The binder covers a largely helical surface of valyl-tRNA synthetase from Achromobacter, along with a neighbouring loop rich in acidic residues. It is a nanobody, numbered straight along the chain, as is the target, with no antibody numbering scheme. Structures and outcomes alike come from computation, and none is measured.

Target sequence: MYLRLISTAVALAATSAVFGASVSAEDRKACSVTSSLGKTVMQARQAGMPMSELMDVFSKPGRADDGEFGRSLVDWAFEDPRYSTEEAKERAIRDFENEVYRACYQRAKERASQK

Starting binder: QVQLQESGGGLVQPGGSLRLSCAASGRTKGRLLGSWFRQAPGKEREFVAVAVEVLGMTFYADSVQGRFTVSRDDAKNTVYLQMNSLKPEDTAVYYCAIMGDEGLGFFYAYWGQGTQVTVSS

The predicted pose of the binder on its target:
């Protein structure tokens, strides 16, 4: 009777350890949404929106919890110059979206490993 | 500390419409970054729609694009999903979820219990 319980527990523990490190589909989607926000912020930067105006978008009342990362995206986006050609603007926008996704994905990996 | 309750599900014929609501209760300090997901029996939960109102953006799964509309009412702390031109393949339990800011991204922090939508003749 007791020997069956021990064998079952060992098998389940082994399989759980293998799958507990992978990033969930929901977290990958969350990073897609996050990076799309970053893309839009850089689009606004390259279109000439002043930094103060873009910061105000994330500083309106009722946004204290969800605004801090948004303001960090604005600060990050303004490390790039405003480019003069459409090709350079599109490159900056694409590269920023990828950088934001990569940063989010590193956090998603940390979230997966904490489970 | 935040609870989400979906409502508005039900049985509807193909081609019909339903409007789902997701009411948030408890303490929230920010606006909802509301998303809708769905799960059909025997399938993985899949993304449906999200409203990112800070820049007036909405995103939809390809399978619902043009048929579903996500919106929110900040005064009521509620997110909506208007579902039009419903098909049998839209049959699922629909969940709302809200994203929290985690410093390197927005991640889903709270999930509702779900509301059943059944599209059948």
């Amino acid at each position: 009777m007791y020997l069956r319980l021990i064998s079952t527990a060992v098998a389940l523990a082994a399989t759980s350890a293998v799958f507990g490190a992978s990033v969930s589909a929901e977290d990958r989607k969350a990073c897609s949404v996050t990076s799309s926000l970053g893309k839009t912020v850089m689009q606004a930067r390259q279109a000439g929106m002043p930094m103060s105006e873009l910061m105000d978008v994330f500083s309106k009342p009722g946004r204290a919890d969800d605004g801090e990362f948004g303001r960090s995206l604005v600060d990050w986006a303004f490390e790039d110059p405003r480019y003069s050609t459409e090709e350079a603007k599109e490159r900056a926008i694409r590269d920023f979206e990828n950088e934001v996704y990569r940063a989010c994905y590193q956090r998603a990996k940390e979230r997966a490993s904490q489970k | 500390q935040v609870q989400l309750q979906e409502s508005g599900g039900g049985l509807v014929q193909p081609g019909g419409s339903l409007r789902l609501s997701c009411a948030a209760s408890g303490r929230t300090k920010g606006r909802l970054l509301g998303s809708w997901f769905r799960q059909a029996p025997g399938k993985e939960r899949e993304f449906v729609a999200v409203a990112v109102e800070v820049l007036g953006m909405t995103f939809y799964a390809d399978s619902v694009q043009g048929r579903f509309t996500v919106s929110r009412d900040d005064a009521k702390n509620t997110v909506y999903l208007q579902m039009n031109s419903l098909k049998p393949e839209d049959t699922a339990v629909y969940y709302c979820a809200i994203m929290g800011d985690e410093g390197l991204g927005f991640f889903y922090a709270y999930w509702g219990q779900g509301t059943q939508v059944t599209v059948s003749s």

Each round builds on the best design so far and is compared with it. Substituted residues are always the binder's, and the residues they touch are the target's.

## Round 1: Glu102 and Phe107

In CDR3, Glu102 forms salt bridges with the target's Arg107 and Arg111, while Phe107 nestles among Asp27, Cys31, Cys104, Arg107, Ala108 and Arg111. Would you expect Glu102 to Trp with Phe107 to Asp to loosen the hold?

Yes, predicted binding falls sharply, and no reliable complex emerges. Losing the salt bridges and burying a charge could each be responsible.

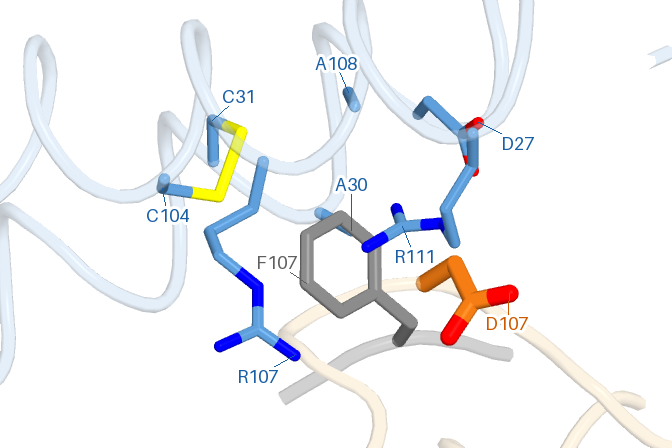
Phe107 to Asp near the target's Cys31, Cys104 and Arg111, with the old side chain gray, the new one orange and target residues blue. The close-ups each come from a single predicted structure, whose polar contacts are dashed; the text counts only contacts that most of the models share.

## Round 2: Leu33 and Glu102

Leu33 in CDR1 grazes Asp66, and Glu102 pairs with the two arginines. Is binding lower or higher after Leu33 to Arg with Glu102 to Tyr?

Much lower, the prediction says, and the binder's placement is uncertain. Tyrosine cannot replace the negative charge, though Arg33 may share the blame.

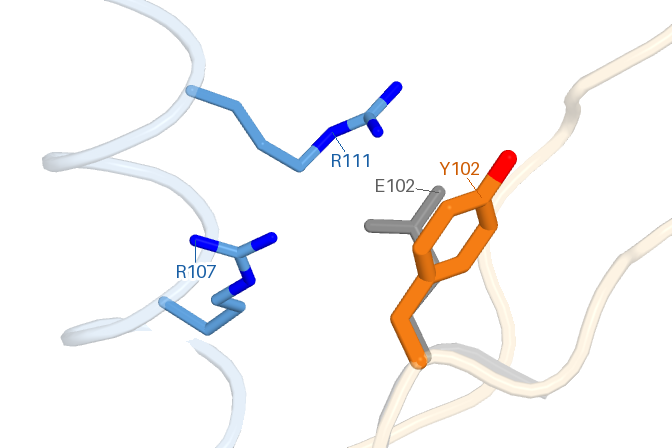
Glu102 to Tyr beside the target's Arg107 and Arg111.

## Round 3: Phe106 and Phe107

Phe106 lies against Asp66 and Phe69, its backbone hydrogen-bonded to Thr34, and Phe107 fills its pocket next door. Does Phe106 to His with Phe107 to Trp help, hurt or do neither?

It hurts the prediction badly, leaving no trustworthy arrangement. Histidine may be too polar, or tryptophan too bulky.

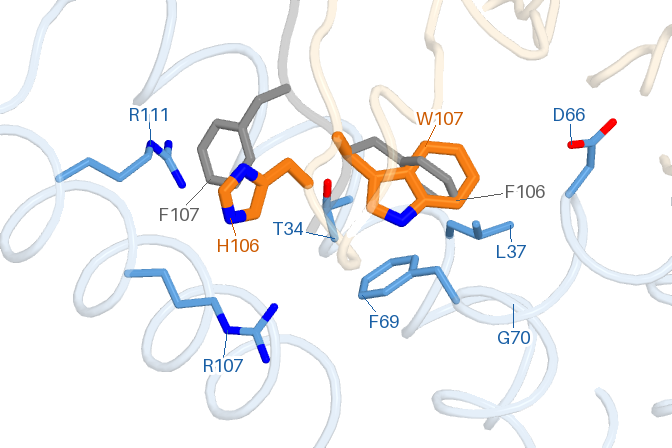
Phe106 to His and Phe107 to Trp near the target's Thr34, Phe69 and Arg111.

## Round 4: Gly30 and Leu104

Gly30 brushes Asp65, and Leu104 rests on the target's Arg107. Suppose we introduce Gly30 to Ser and Leu104 to Gln: is binding predicted to drop?

No, it should stay about level. Gln104 still rests on Arg107, Ser30 skims Gly62, and the binder's Glu53 gains a salt bridge with Arg63. Both positions seem tolerant, but the starting design stays.

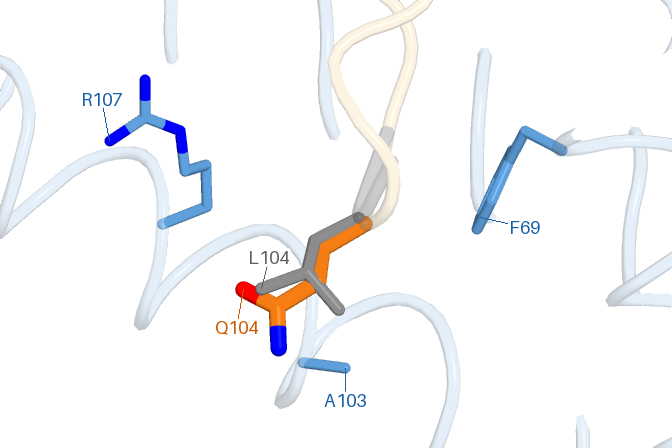
Leu104 to Gln near the target's Phe69, Ala103 and Arg107.

## Round 5: Asp101 and Phe106

Asp101 hydrogen-bonds to the backbone of Phe69, and both it and Phe106 lean on that residue. Does Asp101 to Val with Phe106 to Asn favour or disfavour binding?

It strongly disfavours predicted binding, with no dependable fit. Valine forfeits a hydrogen bond and asparagine offers little hydrophobic surface, so either could matter.

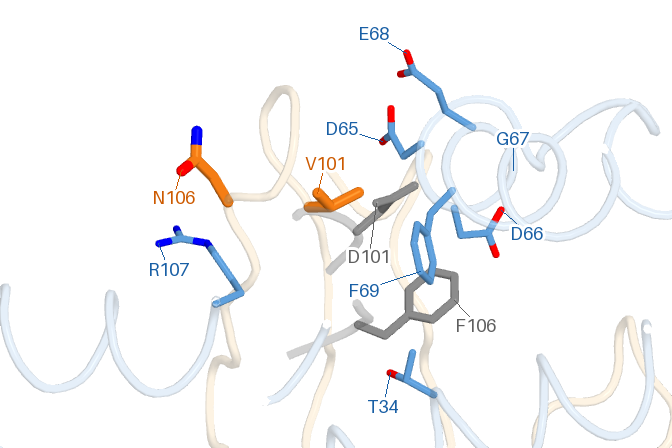
Asp101 to Val and Phe106 to Asn, overlaid on the earlier complex near the target's Thr34 and Phe69.

## Round 6: Tyr108

Tyr108 lies against Glu26 and Ala30. Would a colleague be right that Tyr108 to Arg binds more poorly?

Yes, far more poorly in the model, which cannot place the binder with confidence. Despite the nearby glutamate, a flexible, charged side chain probably covers this helix less well than a ring.

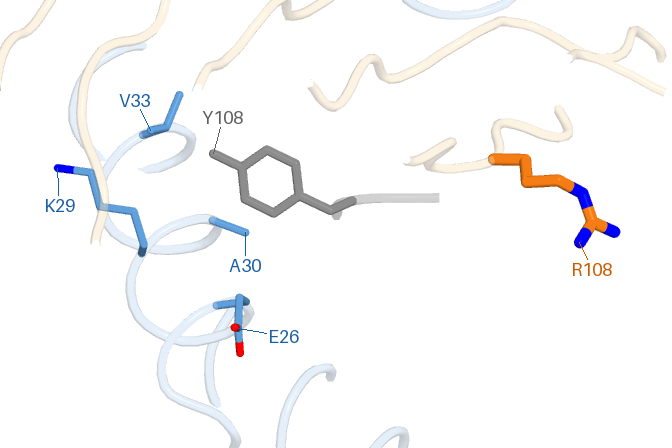
Tyr108 to Arg, overlaid on the earlier complex near the target's Glu26, Lys29 and Ala30.

## Round 7: Asp101 and Tyr108

Asp101 holds the backbone of Phe69, and Tyr108 covers Glu26 and Ala30. Should Asp101 to Glu with Tyr108 to Phe loosen the hold?

No, the predicted hold tightens, and both substitutions carry forward. Glu101 hydrogen-bonds to the backbones of Glu68 and Phe69, despite Glu68's like charge, while Phe108 stays on Ala30. The longer reach or the less polar ring may explain the gain.

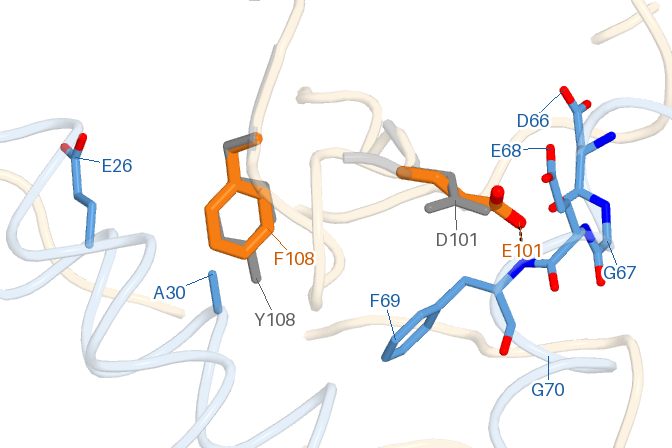
Asp101 to Glu and Tyr108 to Phe near the target's Ala30, Glu68 and Phe69.

## Round 8: Leu55 and Phe106

Leu55 in CDR2 touches Leu37, Thr40 and Phe58, while Phe106 now meets Leu37 and Phe69. Is binding lower or higher after Leu55 to Asp with Phe106 to Tyr?

It is predicted to be far lower, with no convincing complex. Both substitutions bring polar groups to hydrophobic neighbours, a plausible cost.

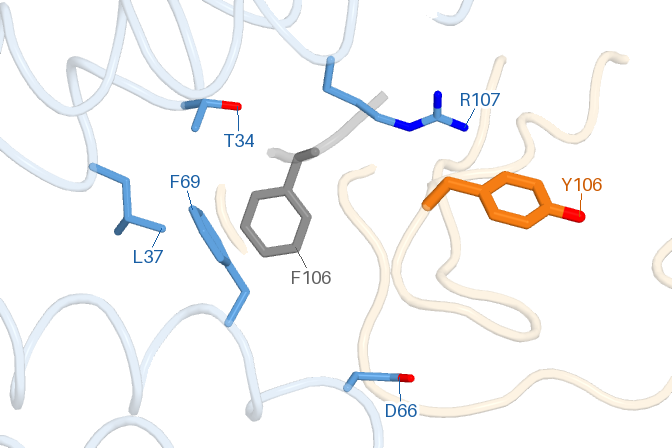
Phe106 to Tyr, overlaid on the earlier complex near the target's Thr34, Leu37 and Phe69.

## Round 9: Glu101

Glu101 sits against Glu68 and Phe69, bonded to their backbones. How would you rate Glu101 to Phe: helpful, harmful or neutral?

Harmful to predicted binding. Phe101 touches Asp65 instead, the hydrogen bonds vanish, and several contacts elsewhere slip. The ring probably fits poorly where glutamate sat.

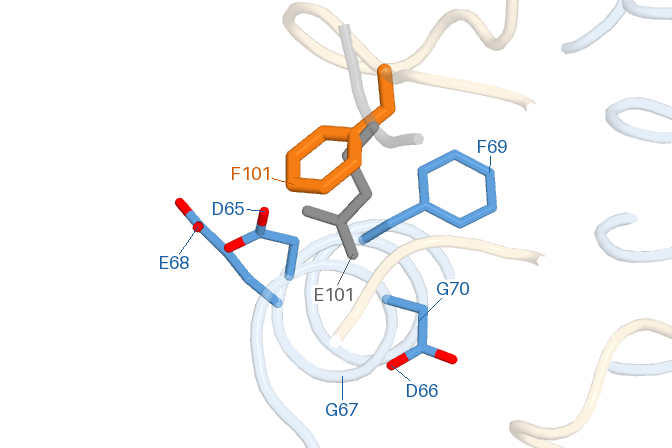
Glu101 to Phe near the target's Asp65, Glu68 and Phe69.

## Round 10: Lys29 and Glu102

The binder's Lys29 just reaches Asp66, and Glu102 bridges Arg107 and Arg111. With Lys29 to Arg and Glu102 to Tyr, is binding predicted to drop?

Yes, steeply, and the model finds no settled position. Since lysine to arginine is mild, suspicion falls on the lost salt bridges, though Glu102 is never changed alone.

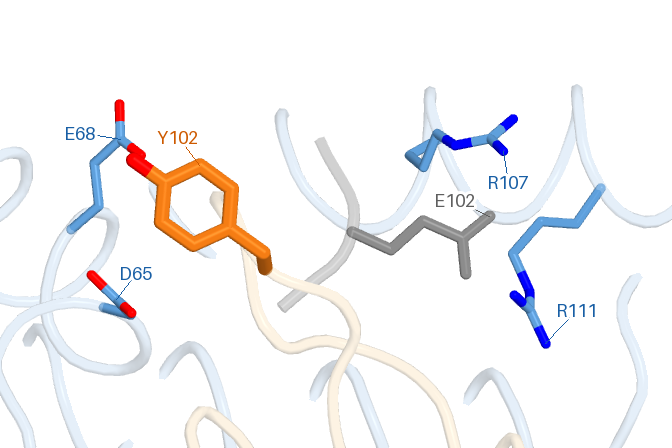
Glu102 to Tyr, overlaid on the earlier complex beside the target's Arg107 and Arg111.

## Round 11: Phe107

Phe107 sits in the pocket lined by Ala30, Cys31, Cys104 and their neighbours. Does Phe107 to Leu favour binding?

No, it disfavours predicted binding, and the binder shifts. Leu107 keeps Asp27, Ala108 and Arg111 but loses Ala30, Arg107 and both cysteines. Leucine appears too small to fill the space.

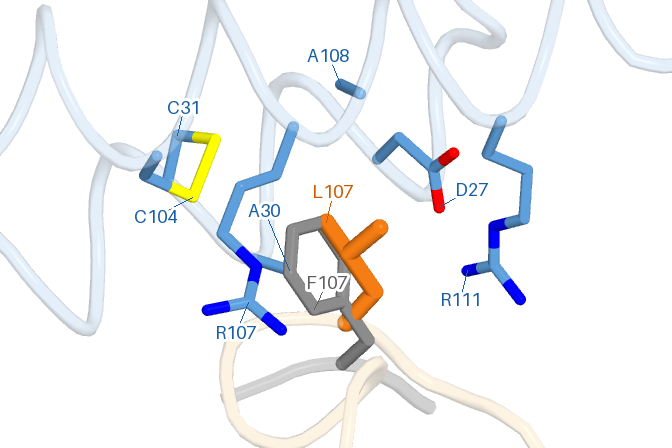
Phe107 to Leu among the target's Asp27, Cys31, Cys104 and Arg111.

## Round 12: Phe106

Phe106 contacts Leu37 and Phe69, with its backbone bonded to Thr34. Is a colleague right to think Phe106 to Leu binds more poorly?

No, it is predicted to bind far more strongly, and Leu106 is kept. It retains Thr34 and Phe69 but leaves Leu37, while Phe108 gains Lys29. A smaller hydrophobic side chain may seat more comfortably, though the contacts hardly explain so large a gain.

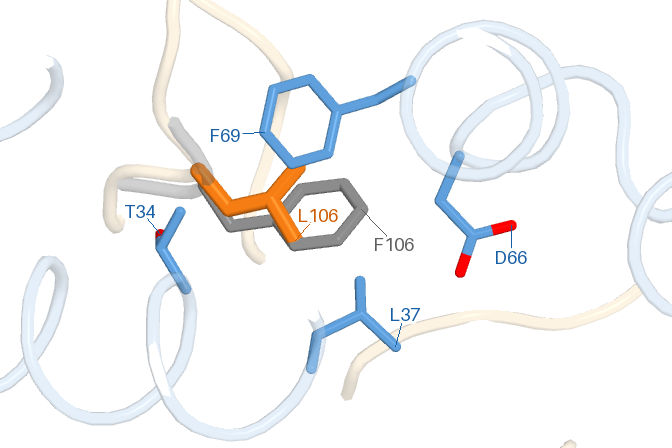
Phe106 to Leu near the target's Thr34, Leu37 and Phe69.

## Round 13: Leu32 and Leu33

Leu32 has no lasting contact, and Leu33 only grazes Asp66. Would you expect Leu32 to Tyr with Leu33 to Gly to weaken the grip?

No, the modelled grip strengthens, and both carry forward. Tyr32 hydrogen-bonds to the backbones of Gly67, Glu68 and Phe69, and lies against Gly67 and Phe69. Gly33 makes no steady contact but may give the loop room, so the credit stays with the pair.

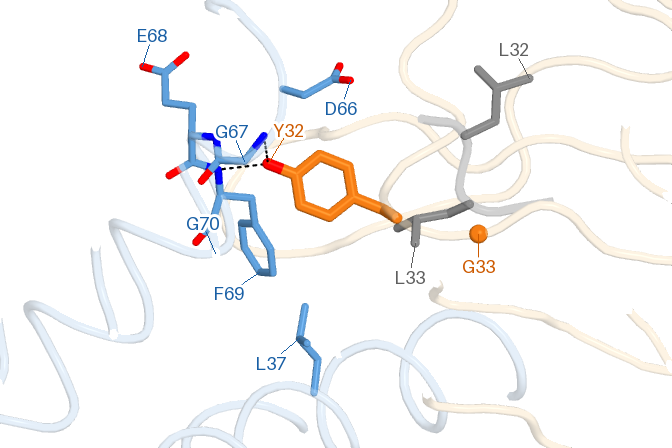
Leu32 to Tyr and Leu33 to Gly near the target's Gly67, Glu68 and Phe69, with the old binder overlaid on the new complex.

## Round 14: Met99 and Ala109

Met99 covers Ala30 and Val33, while Ala109 stays clear of the target. Is binding lower or higher after Met99 to Leu with Ala109 to Asp?

Neither: the prediction is essentially unchanged, and the pair is dropped. Leu99 keeps only Val33, and Asp109 forms a salt bridge with Arg111. The effects may be small, or may cancel.

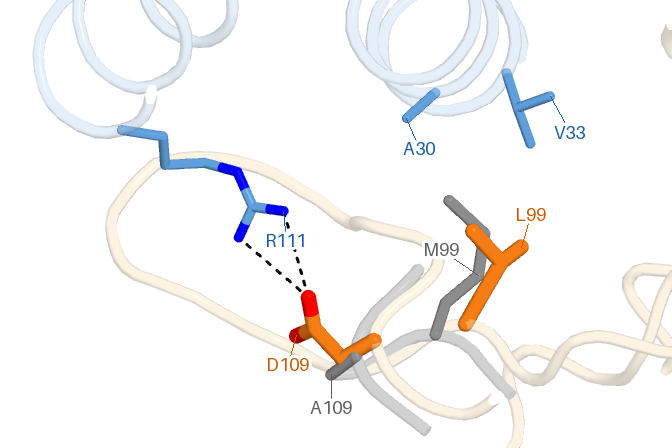
Met99 to Leu and Ala109 to Asp near the target's Ala30, Val33 and Arg111.

## Round 15: Thr28 and Phe107

Thr28 skims Asp66, and Phe107 occupies the cysteine-lined pocket. Does Thr28 to Ala with Phe107 to Ser help, hurt or change nothing?

It hurts predicted binding greatly. Ala28 loses touch, and Ser107 only brushes Ala30 and Arg111. The emptied pocket is the likely cause, in line with round 11.

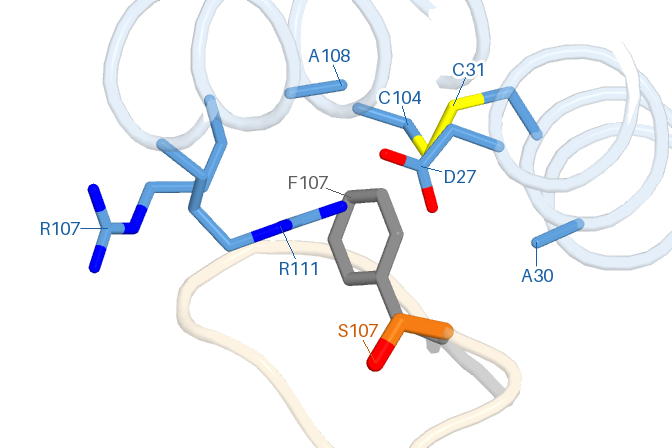
Phe107 to Ser among the target's Ala30, Cys31, Cys104 and Arg111.

## Round 16: Tyr32 and Phe59

Tyr32 grips the backbone from Gly67 to Phe69, and Phe59 rests on Ser36. If we make Tyr32 to Ile and Phe59 to His, is binding predicted to drop?

Yes, by a wide margin. Ile32 touches Asp65 and Asp66 without hydrogen bonds, while His59 bonds to the target's Lys29. Losing the tyrosine's grip probably matters, but His59 may contribute.

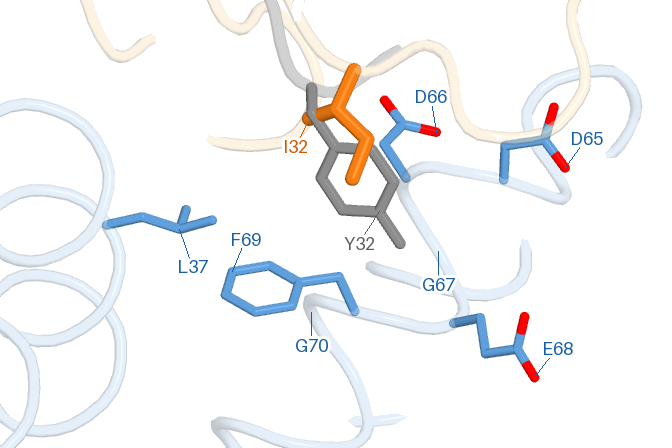
Tyr32 to Ile near the target's Asp65, Asp66, Gly67 and Phe69.

## Round 17: Leu55 and Glu101

Leu55 meets Leu37, Thr40 and Phe58, and Glu101 now simply leans on Phe69, close to Glu68. Does Leu55 to Arg with Glu101 to Val favour or disfavour binding?

It does neither in the model, and is not kept. Arg55 loses steady contact, Val101 stays on Phe69, and Tyr32 gains a hydrogen bond to Asp66's backbone. Relief of charge repulsion may offset the lost packing.

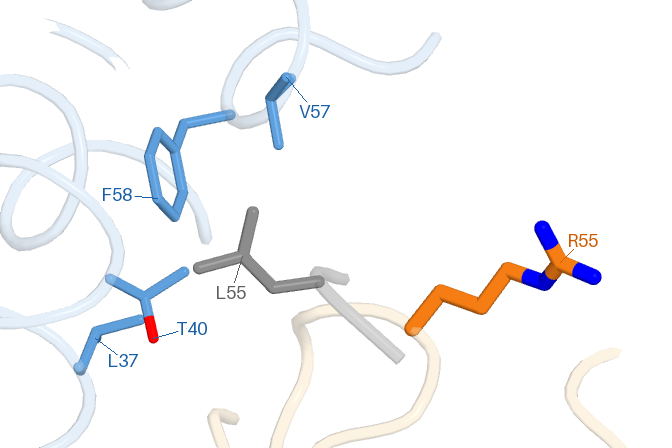
Leu55 to Arg near the target's Leu37, Thr40 and Phe58.

## Round 18: Ala109

Ala109 has no steady partner. Is a colleague right that Ala109 to Asp alone binds more poorly?

No, predicted binding is comparable, so alanine stays. Asp109 again pairs with Arg111, and Glu101 replaces Tyr32 in bonding to Glu68's backbone. The new salt bridge may barely repay the water it displaces.

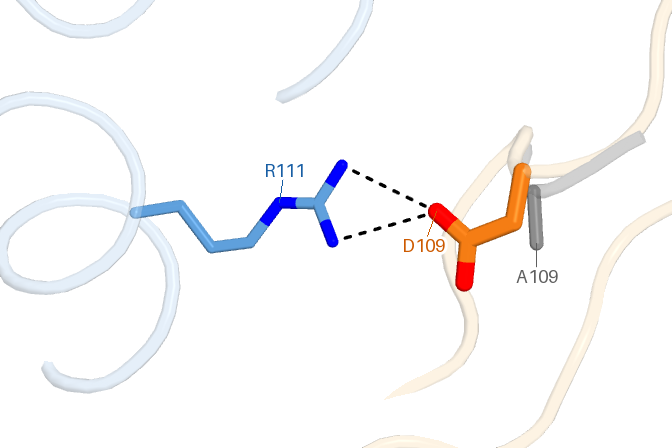
Ala109 to Asp beside the target's Arg111.

## What the target wants

The best design comes from round 13 and carries Leu32 to Tyr, Leu33 to Gly, Asp101 to Glu, Phe106 to Leu and Tyr108 to Phe. It is predicted to bind far better than the start, with a confidently modelled interface.

Final binder: QVQLQESGGGLVQPGGSLRLSCAASGRTKGRYGGSWFRQAPGKEREFVAVAVEVLGMTFYADSVQGRFTVSRDDAKNTVYLQMNSLKPEDTAVYYCAIMGEEGLGLFFAYWGQGTQVTVSS

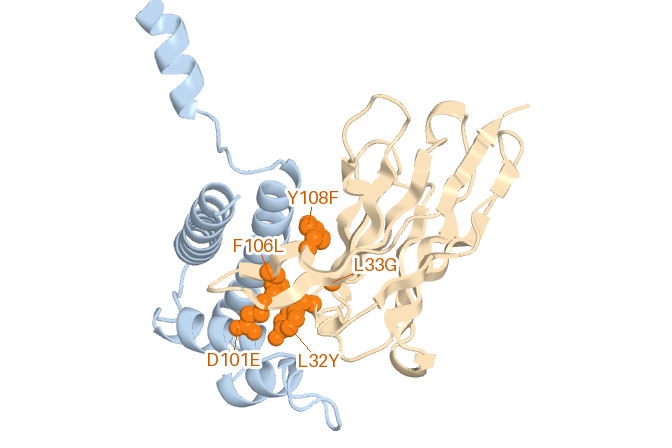
The final complex, with the target pale blue, the binder pale orange and the changed side chains as orange spheres.

The predictions favour a CDR3 with Phe107 filling the pocket by the target's Cys31 and Cys104, a compact hydrophobic Leu106 on Phe69, and a ring at 108 over Ala30. They also favour an acidic Glu102 facing Arg107 and Arg111, and Tyr32 gripping the backbone from Gly67 to Phe69, though both rest on paired substitutions.

They argue against a smaller side chain at 107, arginine at 108, phenylalanine at 101 and, less certainly, polar groups at 106. Binder positions 30, 99, 104 and 109 appear more forgiving, and an extra salt bridge to the target's Arg111 brings no predicted gain.